The target is uL14m, a protein of the large mitochondrial ribosomal subunit from Exophiala viscosa. Its site is a patch of strands and adjoining loops, addressed here by a helical minibinder of 94 residues.

Target sequence: MIQLKTLLNCIDNSGAAIVECVAVMRKKTQHARIGDRIIVVVQKQRSFGPDNPGGSSLGIANKVRRGDIRHAVVVRAKKEQQRKDGGLIRFDDNACVLINKNGDPIGTRLSSMVGAELRDKKWSKILSLAPMHI

Starting design: SRDAEIERDFQIDYKAARYLIDLIRAGDVDQDELQAVLNAFELMVDYVRELPVNVNKIIEIIREFIELLREKGEEEELREAERILEKALEVKNQ

Computed backbone of the complex, before any changes:
């Protein structure tokens, strides 16, 4: 269950590796599901962005730093969620994508799959960057 | 250590509250953002009860938010922020 202080993997190329949930938007219970907007603090930044794994000095600077506060969208959750077809979905980890306050992804690529629930929440920009949704 | 954990958690919640206050000041009022600030204040008051190093810092940001709430005309949230301020002042005066 994603709640306050839950750690999430950041799967975009914004520069964040691990983030911590500090607030859940639009929910009184402060429990987040796939497609929910949350506020996170960057706990671990990547040494180099996903597009520059070799650490080139000519490389792309991270767009976020450790300690930054950002909006994020939950894209995978360990907690089972029932889908409209009656099926249950559960991922092996909790994952998110960083966005600005307007809802636009900070990064330009996602490295792994996202939950299909993002379509129902109209996160179309995130869906367009993902290699797969399930 | 326990004190280092409390200080870390305080600073995280302080940064989150600051971020949200800046968003609210710059744009339209979002009731979820107001509530998230109030929740962060409640947590920070709990932290300063145990480790009062930052009690003046929480008082200052609550007062700033109270002024913002007055400007925005948010009466219910204003009363809640004032209640939280009272709790923080009680901690300071111990």
């Amino acid at each position: 269950m994603i709640q306050l202080k839950t750690l999430l993997n950041c799967i975009d190329n914004s520069g964040a590796a691990i983030v911590e949930c500090v607030a859940v938007m639009r929910k009184k219970t402060q429990h987040a599901r796939i497609g929910d907007r949350i506020i996170v603090v960057v706990q671990k930044q990547r040494s180099f962005g996903p597009d520059n794994p070799g650490g080139s000095s000519l490389g792309i600077a991270n767009k976020v730093r450790r300690g930054d506060i950002r909006h994020a969208v939950v894209v995978r959750a360990k907690k089972e969620q029932q889908r409209k077809d009656g099926g249950l979905i559960r991922f092996d980890d909790n994952a998110c994508v960083l966005i600005n306050k307007n809802g636009d992804p900070i990064g330009t690529r996602l490295s792994s799959m996202v939950g299909a629930e993002l379509r129902d929440k109209k996160w179309s920009k995130i869906l367009s960057l993902a290699p797969m949704h399930i | 250590s326990r004190d280092a954990e409390i200080e870390r958690d305080f600073q995280i919640d302080y940064k989150a509250a600051r971020y949200l206050i800046d968003l609210i000041r710059a744009g339209d009022v979002d009731q979820d953002e107001l509530q998230a600030v109030l929740n962060a204040f409640e947590l920070m008051v709990d932290y300063v009860r145990e480790l009062p190093v930052n009690v003046n810092k929480i008082i200052e940001i609550i007062r700033e938010f109270i002024e913002l709430l007055r400007e925005k005309g948010e009466e219910e949230e204003l009363r809640e922020a004032e209640r939280i301020l009272e709790k923080a002042l009680e901690v300071k005066n111990q």

The target offers a nonpolar surface of V22, M25, I39, V41 and I69, along with polar and charged residues including K5, E20, R26, K27, R37, H71 and K101. In the starting design, binder helix 1 makes most of the contacts, from R8 and D9, which form salt bridges with target E20 and K5, to L23, which rests against target K101. All structures and outcomes here are computed predictions, with no experimental check.

## Variant 1: A16V/Y19M/L78K

A16V/Y19M/L78K versus the starting design: the predicted advantage goes to the starting design, which is kept. On its helix 1, A16 grazes target V22 and I69, while Y19 lies against target I69 and H71 and hydrogen-bonds to the latter. L78, on helix 4, has no lasting contact. The variant cannot be placed reliably on the target, so its contacts offer no explanation.

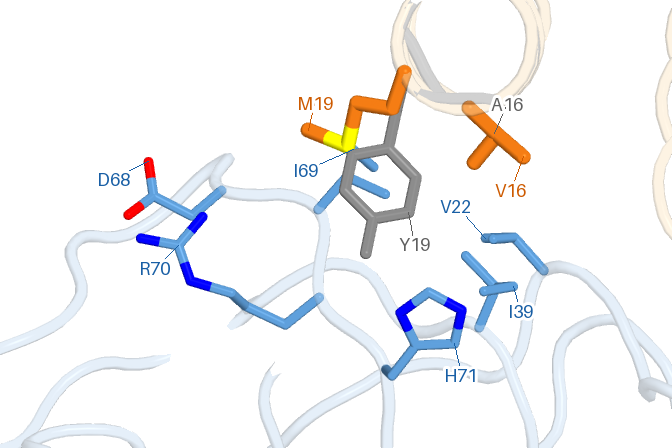
Y19M and A16V laid onto the earlier pose near target V22, I39, I69 and H71, with old side chains gray, new ones orange and target residues blue. These views use one predicted model apiece and draw its polar contacts as dashes; the text counts only contacts that most of the models share.

## Variant 2: A16G/L23Q/E33R

Against the target, the A16G/L23Q/E33R variant is predicted to perform worse than the starting design and is dropped. L23 had leaned on target K101, while A16 and the helix 2 residue E33 made only glancing contacts, the latter with target M25. No dependable pose emerges. Glycine may loosen helix 1, and arginine may be unwelcome at this lysine-rich site, but neither effect is isolated.

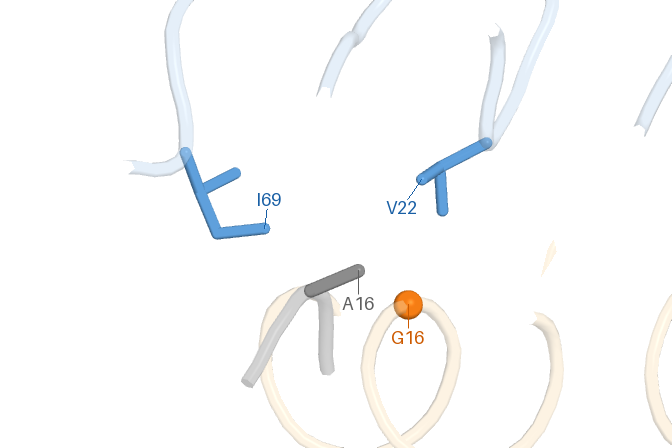
A16G beside target V22 and I69.

## Variant 3: L23E

The modelled interaction between the target and the L23E variant benefits greatly, making this the best design so far. Leucine only rested against target K101. Glutamate keeps that contact, adds a backbone hydrogen bond with the same residue and hydrogen-bonds to target H71, while binder Y19 loses its own bond to that histidine. An acidic hydrogen-bond acceptor probably suits this polar, basic corner better than a hydrocarbon does.

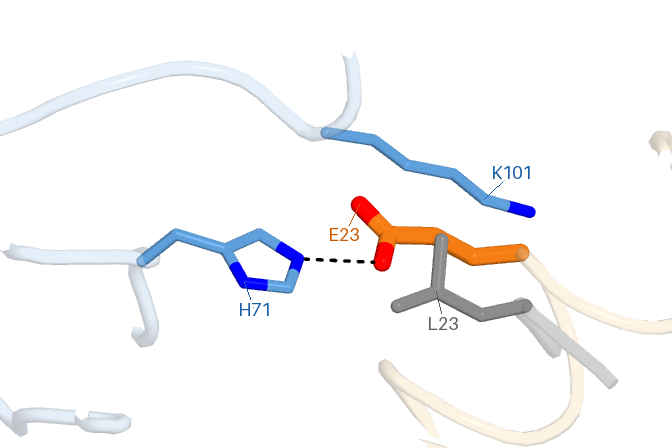
L23E with target H71 and K101.

## Variant 4: Y19L/D32M/E33Q

Relative to the best design so far, Y19L/D32M/E33Q makes the predicted interaction much weaker and is not kept. Beforehand, Y19 covers target I69 and H71, and D32 touches target M25. E33 contacts target M25 too, hydrogen-bonds to target H71 and forms a salt bridge with target K101. The variant's placement is uncertain; removing two negative charges from helix 2 is one plausible cause of the loss.

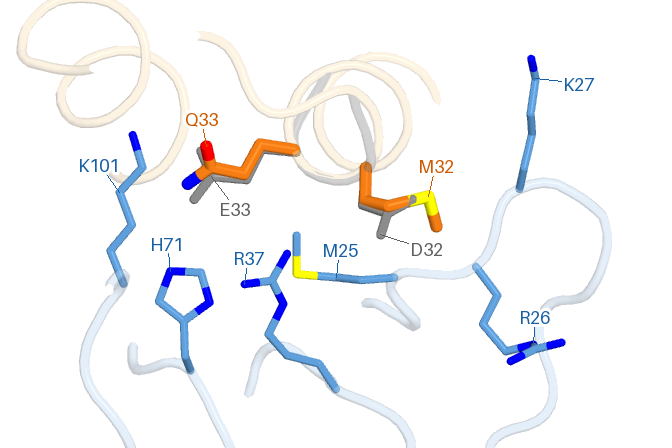
D32M and E33Q laid onto the earlier pose near target M25, R37, H71 and K101.

## Variant 5: D32L

D32L is expected to leave the binder holding the target far less tightly, so aspartate stays. D32 sits against target M25, which might seem a natural partner for leucine, yet this single substitution leaves no trustworthy pose. That contact does not explain the result. With target R26, K27 and R37 nearby, the negative charge may matter more than nonpolar packing.

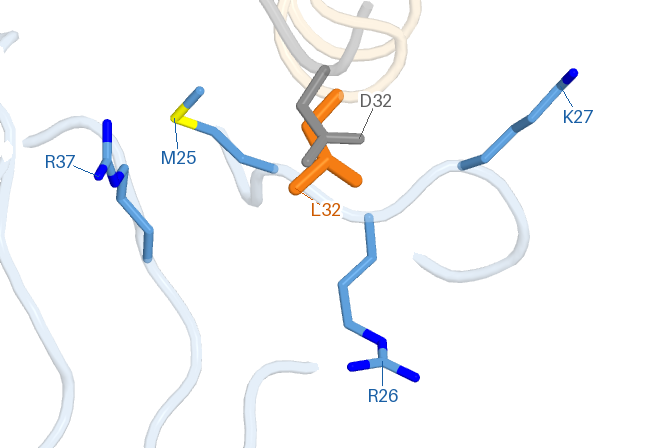
D32L among target M25, R26, K27 and R37.

## Variant 6: E23A/E33D/E76L

For predicted binding, E23A/E33D/E76L is very harmful and is discarded. E23 and E33 both engage target H71 and K101, whereas E76, on helix 4, only brushes target K27. The new contacts cannot be assigned. Alanine lacks the hydrogen-bonding side chain of E23, and aspartate has less reach than E33, so either could contribute.

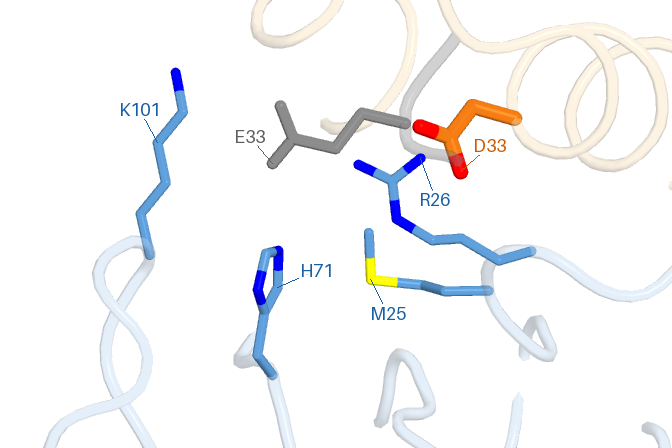
E33D near target M25, H71 and K101.

## Variant 7: D28H/E33V/E76P

D28H/E33V/E76P versus the best design so far: a large predicted advantage to the existing design, which stays. The loop residue D28 has a backbone hydrogen bond with target K101, E33 pairs with that lysine, and E76 skims target K27. The variant finds no clear pose. Valine cannot form the salt bridge, and proline may distort helix 4, but their effects cannot be separated.

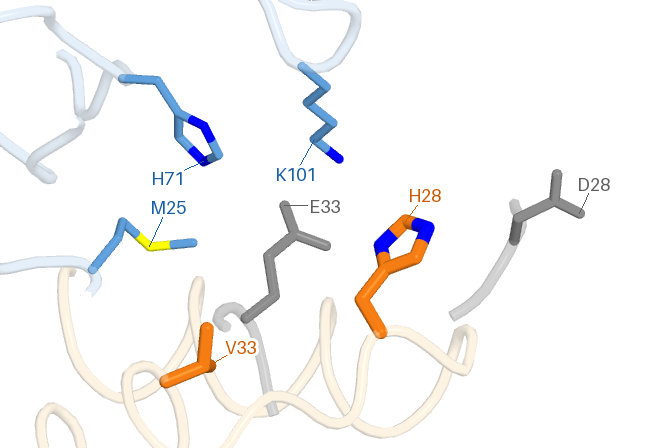
E33V and D28H with target M25, H71 and K101.

## Variant 8: A16V/Y19M/K87E

The A16V/Y19M/K87E variant is predicted to perform far better against the target than the best design so far, and replaces it. Where A16 touched target I69, V16 reaches target I39. M19 keeps the tyrosine's contacts with target I69 and H71 and adds I39. Position 87, on helix 4, has no lasting contact before or after. Elsewhere, binder E23 and A36 settle against target H71 and M25 respectively, and binder K15 loses a hydrogen bond to the backbone of target G67.

Fuller coverage of the nonpolar patch is a likely reason for the gain. The same two helix 1 substitutions were part of the losing variant 1, so the difference may lie in having E23 present, or in K87E taking the place of L78K.

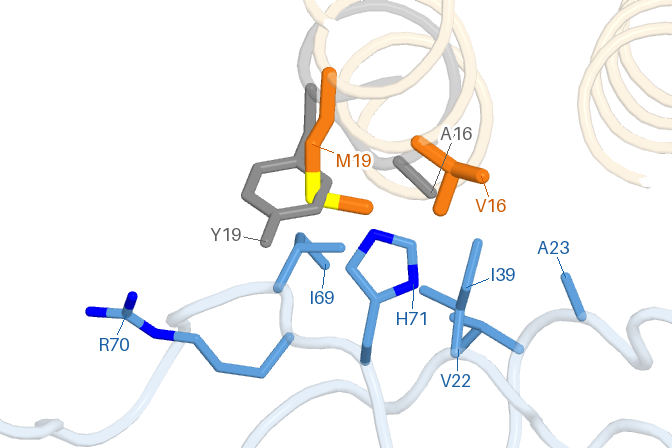
Y19M and A16V against target V22, I39, I69 and H71.

## Variant 9: D9A/I12V/Q31R

With D9A/I12V/Q31R, the computed interaction suffers, and the variant is set aside. A9 gives up the salt bridge to target K5. V12 still touches target V22, as isoleucine did, and R31 on helix 2 loses the glutamine's faint contact with target K27. The missing salt bridge is the most evident explanation, although the smaller side chain at 12 could also count.

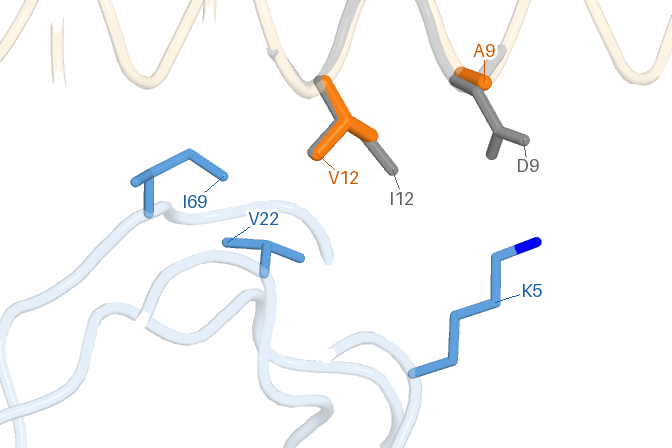
I12V and D9A beside target K5, V22 and I69.

## Variant 10: K15F/E23W/D30N

K15F/E23W/D30N makes the modelled interaction far weaker than that of the best design so far, which stands. K15 had rested on target I69, E23 had hydrogen-bonded to target H71, and the loop residue D30 had formed a salt bridge with target R37. No reliable arrangement replaces these contacts. Losing two acids, one of them to a bulky tryptophan, probably fits this basic edge poorly.

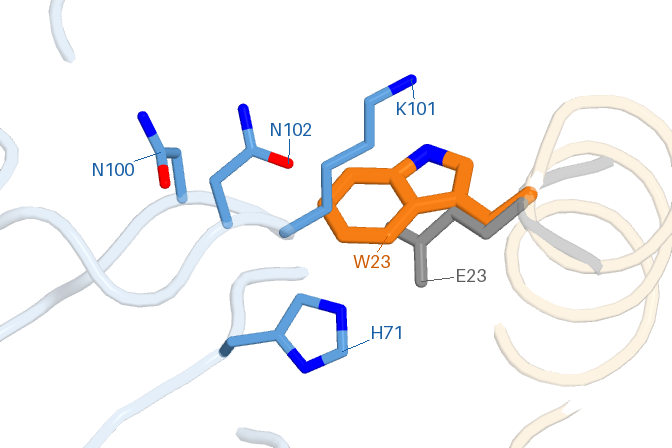
E23W laid onto the earlier pose near target H71 and K101.

## Variant 11: D13Q/K15R/E33A

D13Q/K15R/E33A is expected to leave the binder gripping the target more tightly, and all three are carried forward. On helix 1, D13 hardly reached target V22, whereas Q13 hydrogen-bonds to its backbone. R15 keeps the lysine's contact with target I69 and bonds to the backbone of target G67. Binder L20 gains contact with target M25 as binder A36 loses it, and binder L43 meets target L4.

E33 by now only touches target M25, which A33 still grazes, so its acid may have become dispensable. The new backbone bonds could explain the gain, but no substitution is tested alone.

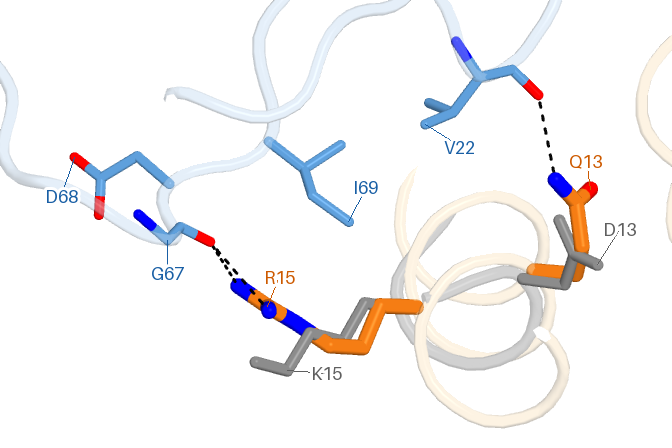
K15R and D13Q with target V22, G67 and I69.

## Variant 12: E77Q

For predicted binding, E77Q is essentially inconsequential and is not adopted. E77, on helix 4, only brushes target K27, and Q77 makes no persistent contact. This charge seems too peripheral to matter much.

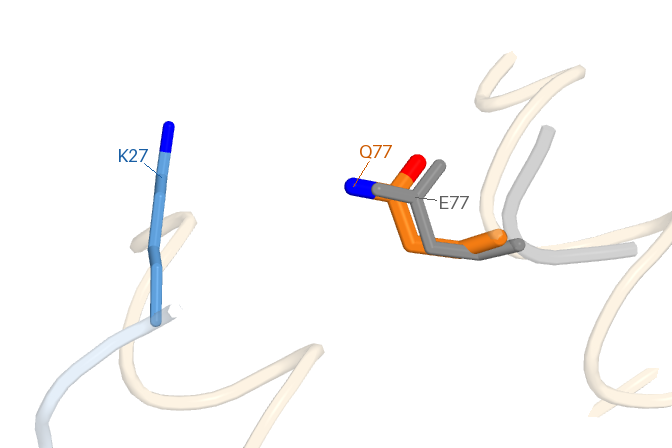
E77Q near target K27.

## Variant 13: R15E/L20P/E23R

R15E/L20P/E23R versus the best design so far: the existing design stays, with a wide predicted advantage. In it, R15 engages target G67 and I69, L20 covers target M25 and I39, and E23 holds target H71 and K101. The variant has no well-defined pose. Proline probably disrupts helix 1, and arginine at 23 may be repelled by target K101.

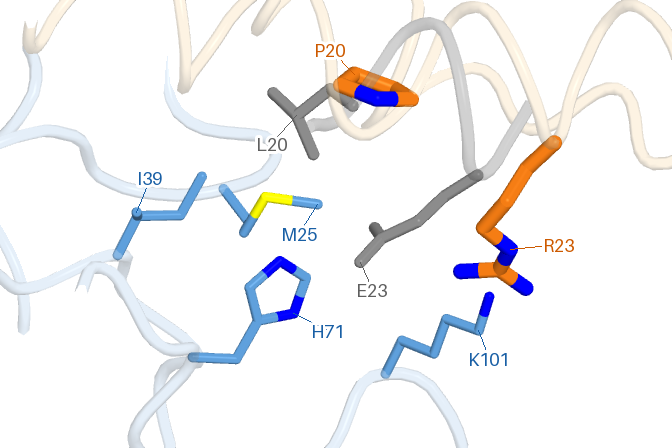
E23R and L20P beside target M25, I39, H71 and K101.

## Variant 14: R15S/D30E/D32E

Against the target, R15S/D30E/D32E is predicted to perform about on par with the best design so far, which is retained. S15 loses the bond to target G67 and most of the contact with target I69, which binder V16 also lets go. E30 preserves the salt bridge to target R37, and E32 touches target R26 as well as M25. Both acids apparently tolerate lengthening, though gains and losses could be cancelling.

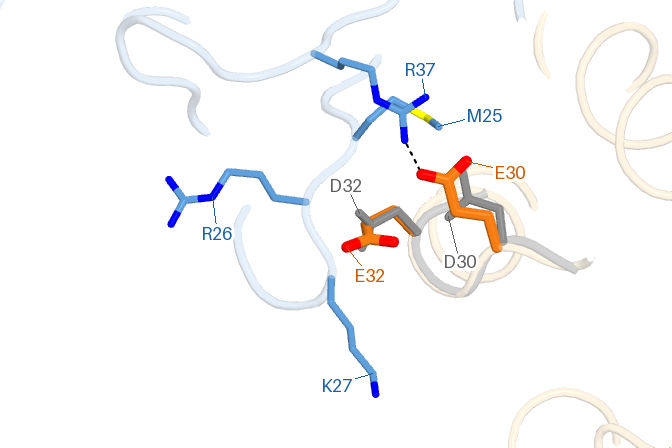
D32E and D30E among target M25, R26, K27 and R37.

## Variant 15: I12K/L20M/E23R

The predicted interaction between the target and the I12K/L20M/E23R variant suffers badly, and none of the three is kept. I12 had lain against target V22, L20 against target M25 and I39, and E23 against target H71 and K101. The new pose is too uncertain to read. Lysine would bring a charge to a nonpolar contact, and E23R again reverses an apparently useful one; the effect of L20M is unknown.

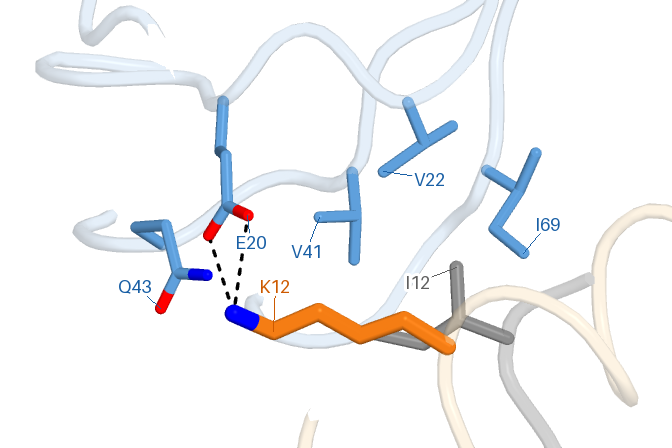
I12K near target E20, V22, V41 and I69.

## Variant 16: R15G

Relative to the best design so far, R15G makes the computed interaction neither clearly stronger nor weaker, so arginine remains. Glycine forfeits the hydrogen bond to target G67 and scarcely reaches target I69. Together with variant 14, this suggests that the side chain at 15 contributes little, and that the gain in variant 11 may owe more to its other substitutions.

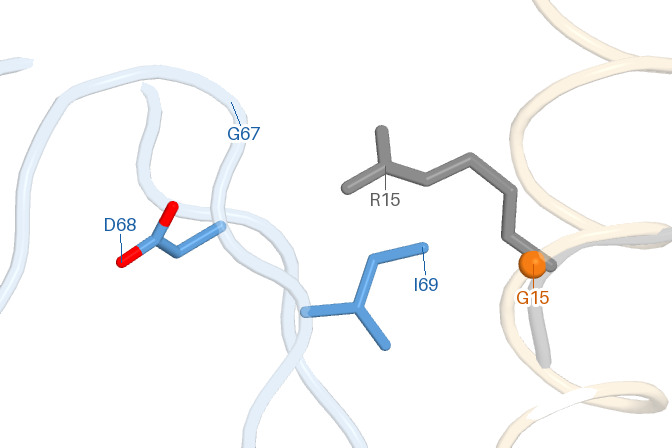
R15G with target G67, D68 and I69.

## Variant 17: R8D/V16I/D32E

R8D/V16I/D32E is expected to leave the binder attached less tightly and is dropped. R8 sits near the like charge of target K5 but forms a salt bridge with target E20; D8 has no stable contact. I16 touches target V22, I39 and I69, just as valine does, and E32 stays on target M25 while adding a salt bridge to target R37. Binder L20 and L43 lose target M25 and L4 respectively. The lost bridge at position 8, or a shift caused by the larger isoleucine, may outweigh the new pairing.

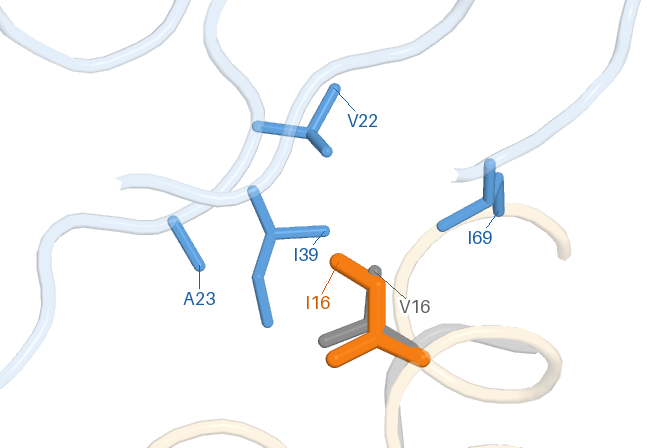
V16I against target V22, A23, I39 and I69.

## The final design

The best design overall is variant 11, which combines D13Q/K15R/A16V/Y19M/L23E/E33A/K87E. It is predicted to bind far better than the starting design, with a confidently modelled interface.

Final sequence: SRDAEIERDFQIQYRVARMLIDEIRAGDVDQDALQAVLNAFELMVDYVRELPVNVNKIIEIIREFIELLREKGEEEELREAERILEEALEVKNQ

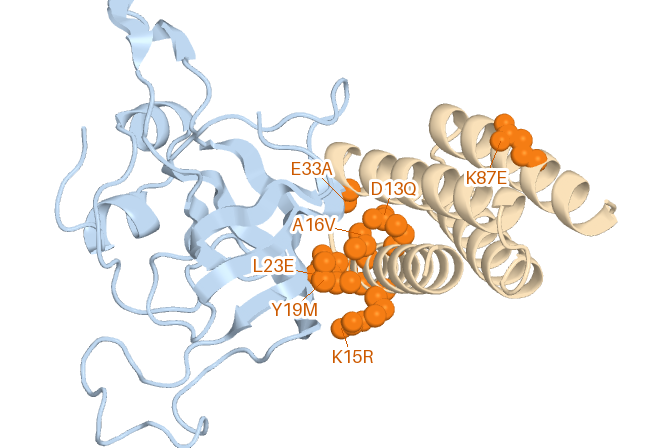
The whole final complex, with the target pale blue, the binder pale orange and side chains that differ from the start as orange spheres.

## What this target wants

The predictions favor a helix with a nonpolar face, here I12, V16, M19 and L20, laid across target V22, M25, I39 and I69. Valine at 16 and methionine at 19 are supported as a pair, and only in designs that also have E23. That glutamate, facing target H71 and K101, is the clearest single gain, and every variant that replaces it fares far worse, though always with other substitutions alongside.

Around this core, the predictions favor complementary charges: R8 opposite target E20, D9 opposite target K5, and acids at 30 and 32 near target R37. Aspartate or glutamate appears acceptable at those last two positions. Q13 adds a hydrogen bond to the target backbone, positions 15 and 77 look permissive, and alanine suffices at 33 in the final interface.

The best-isolated thing to avoid is leucine in place of the acid at 32. Combined substitutions also argue against alanine, tryptophan or arginine at 23, a charge at 12, proline within helix 1, and breaking the salt bridges at 8, 9 or 30.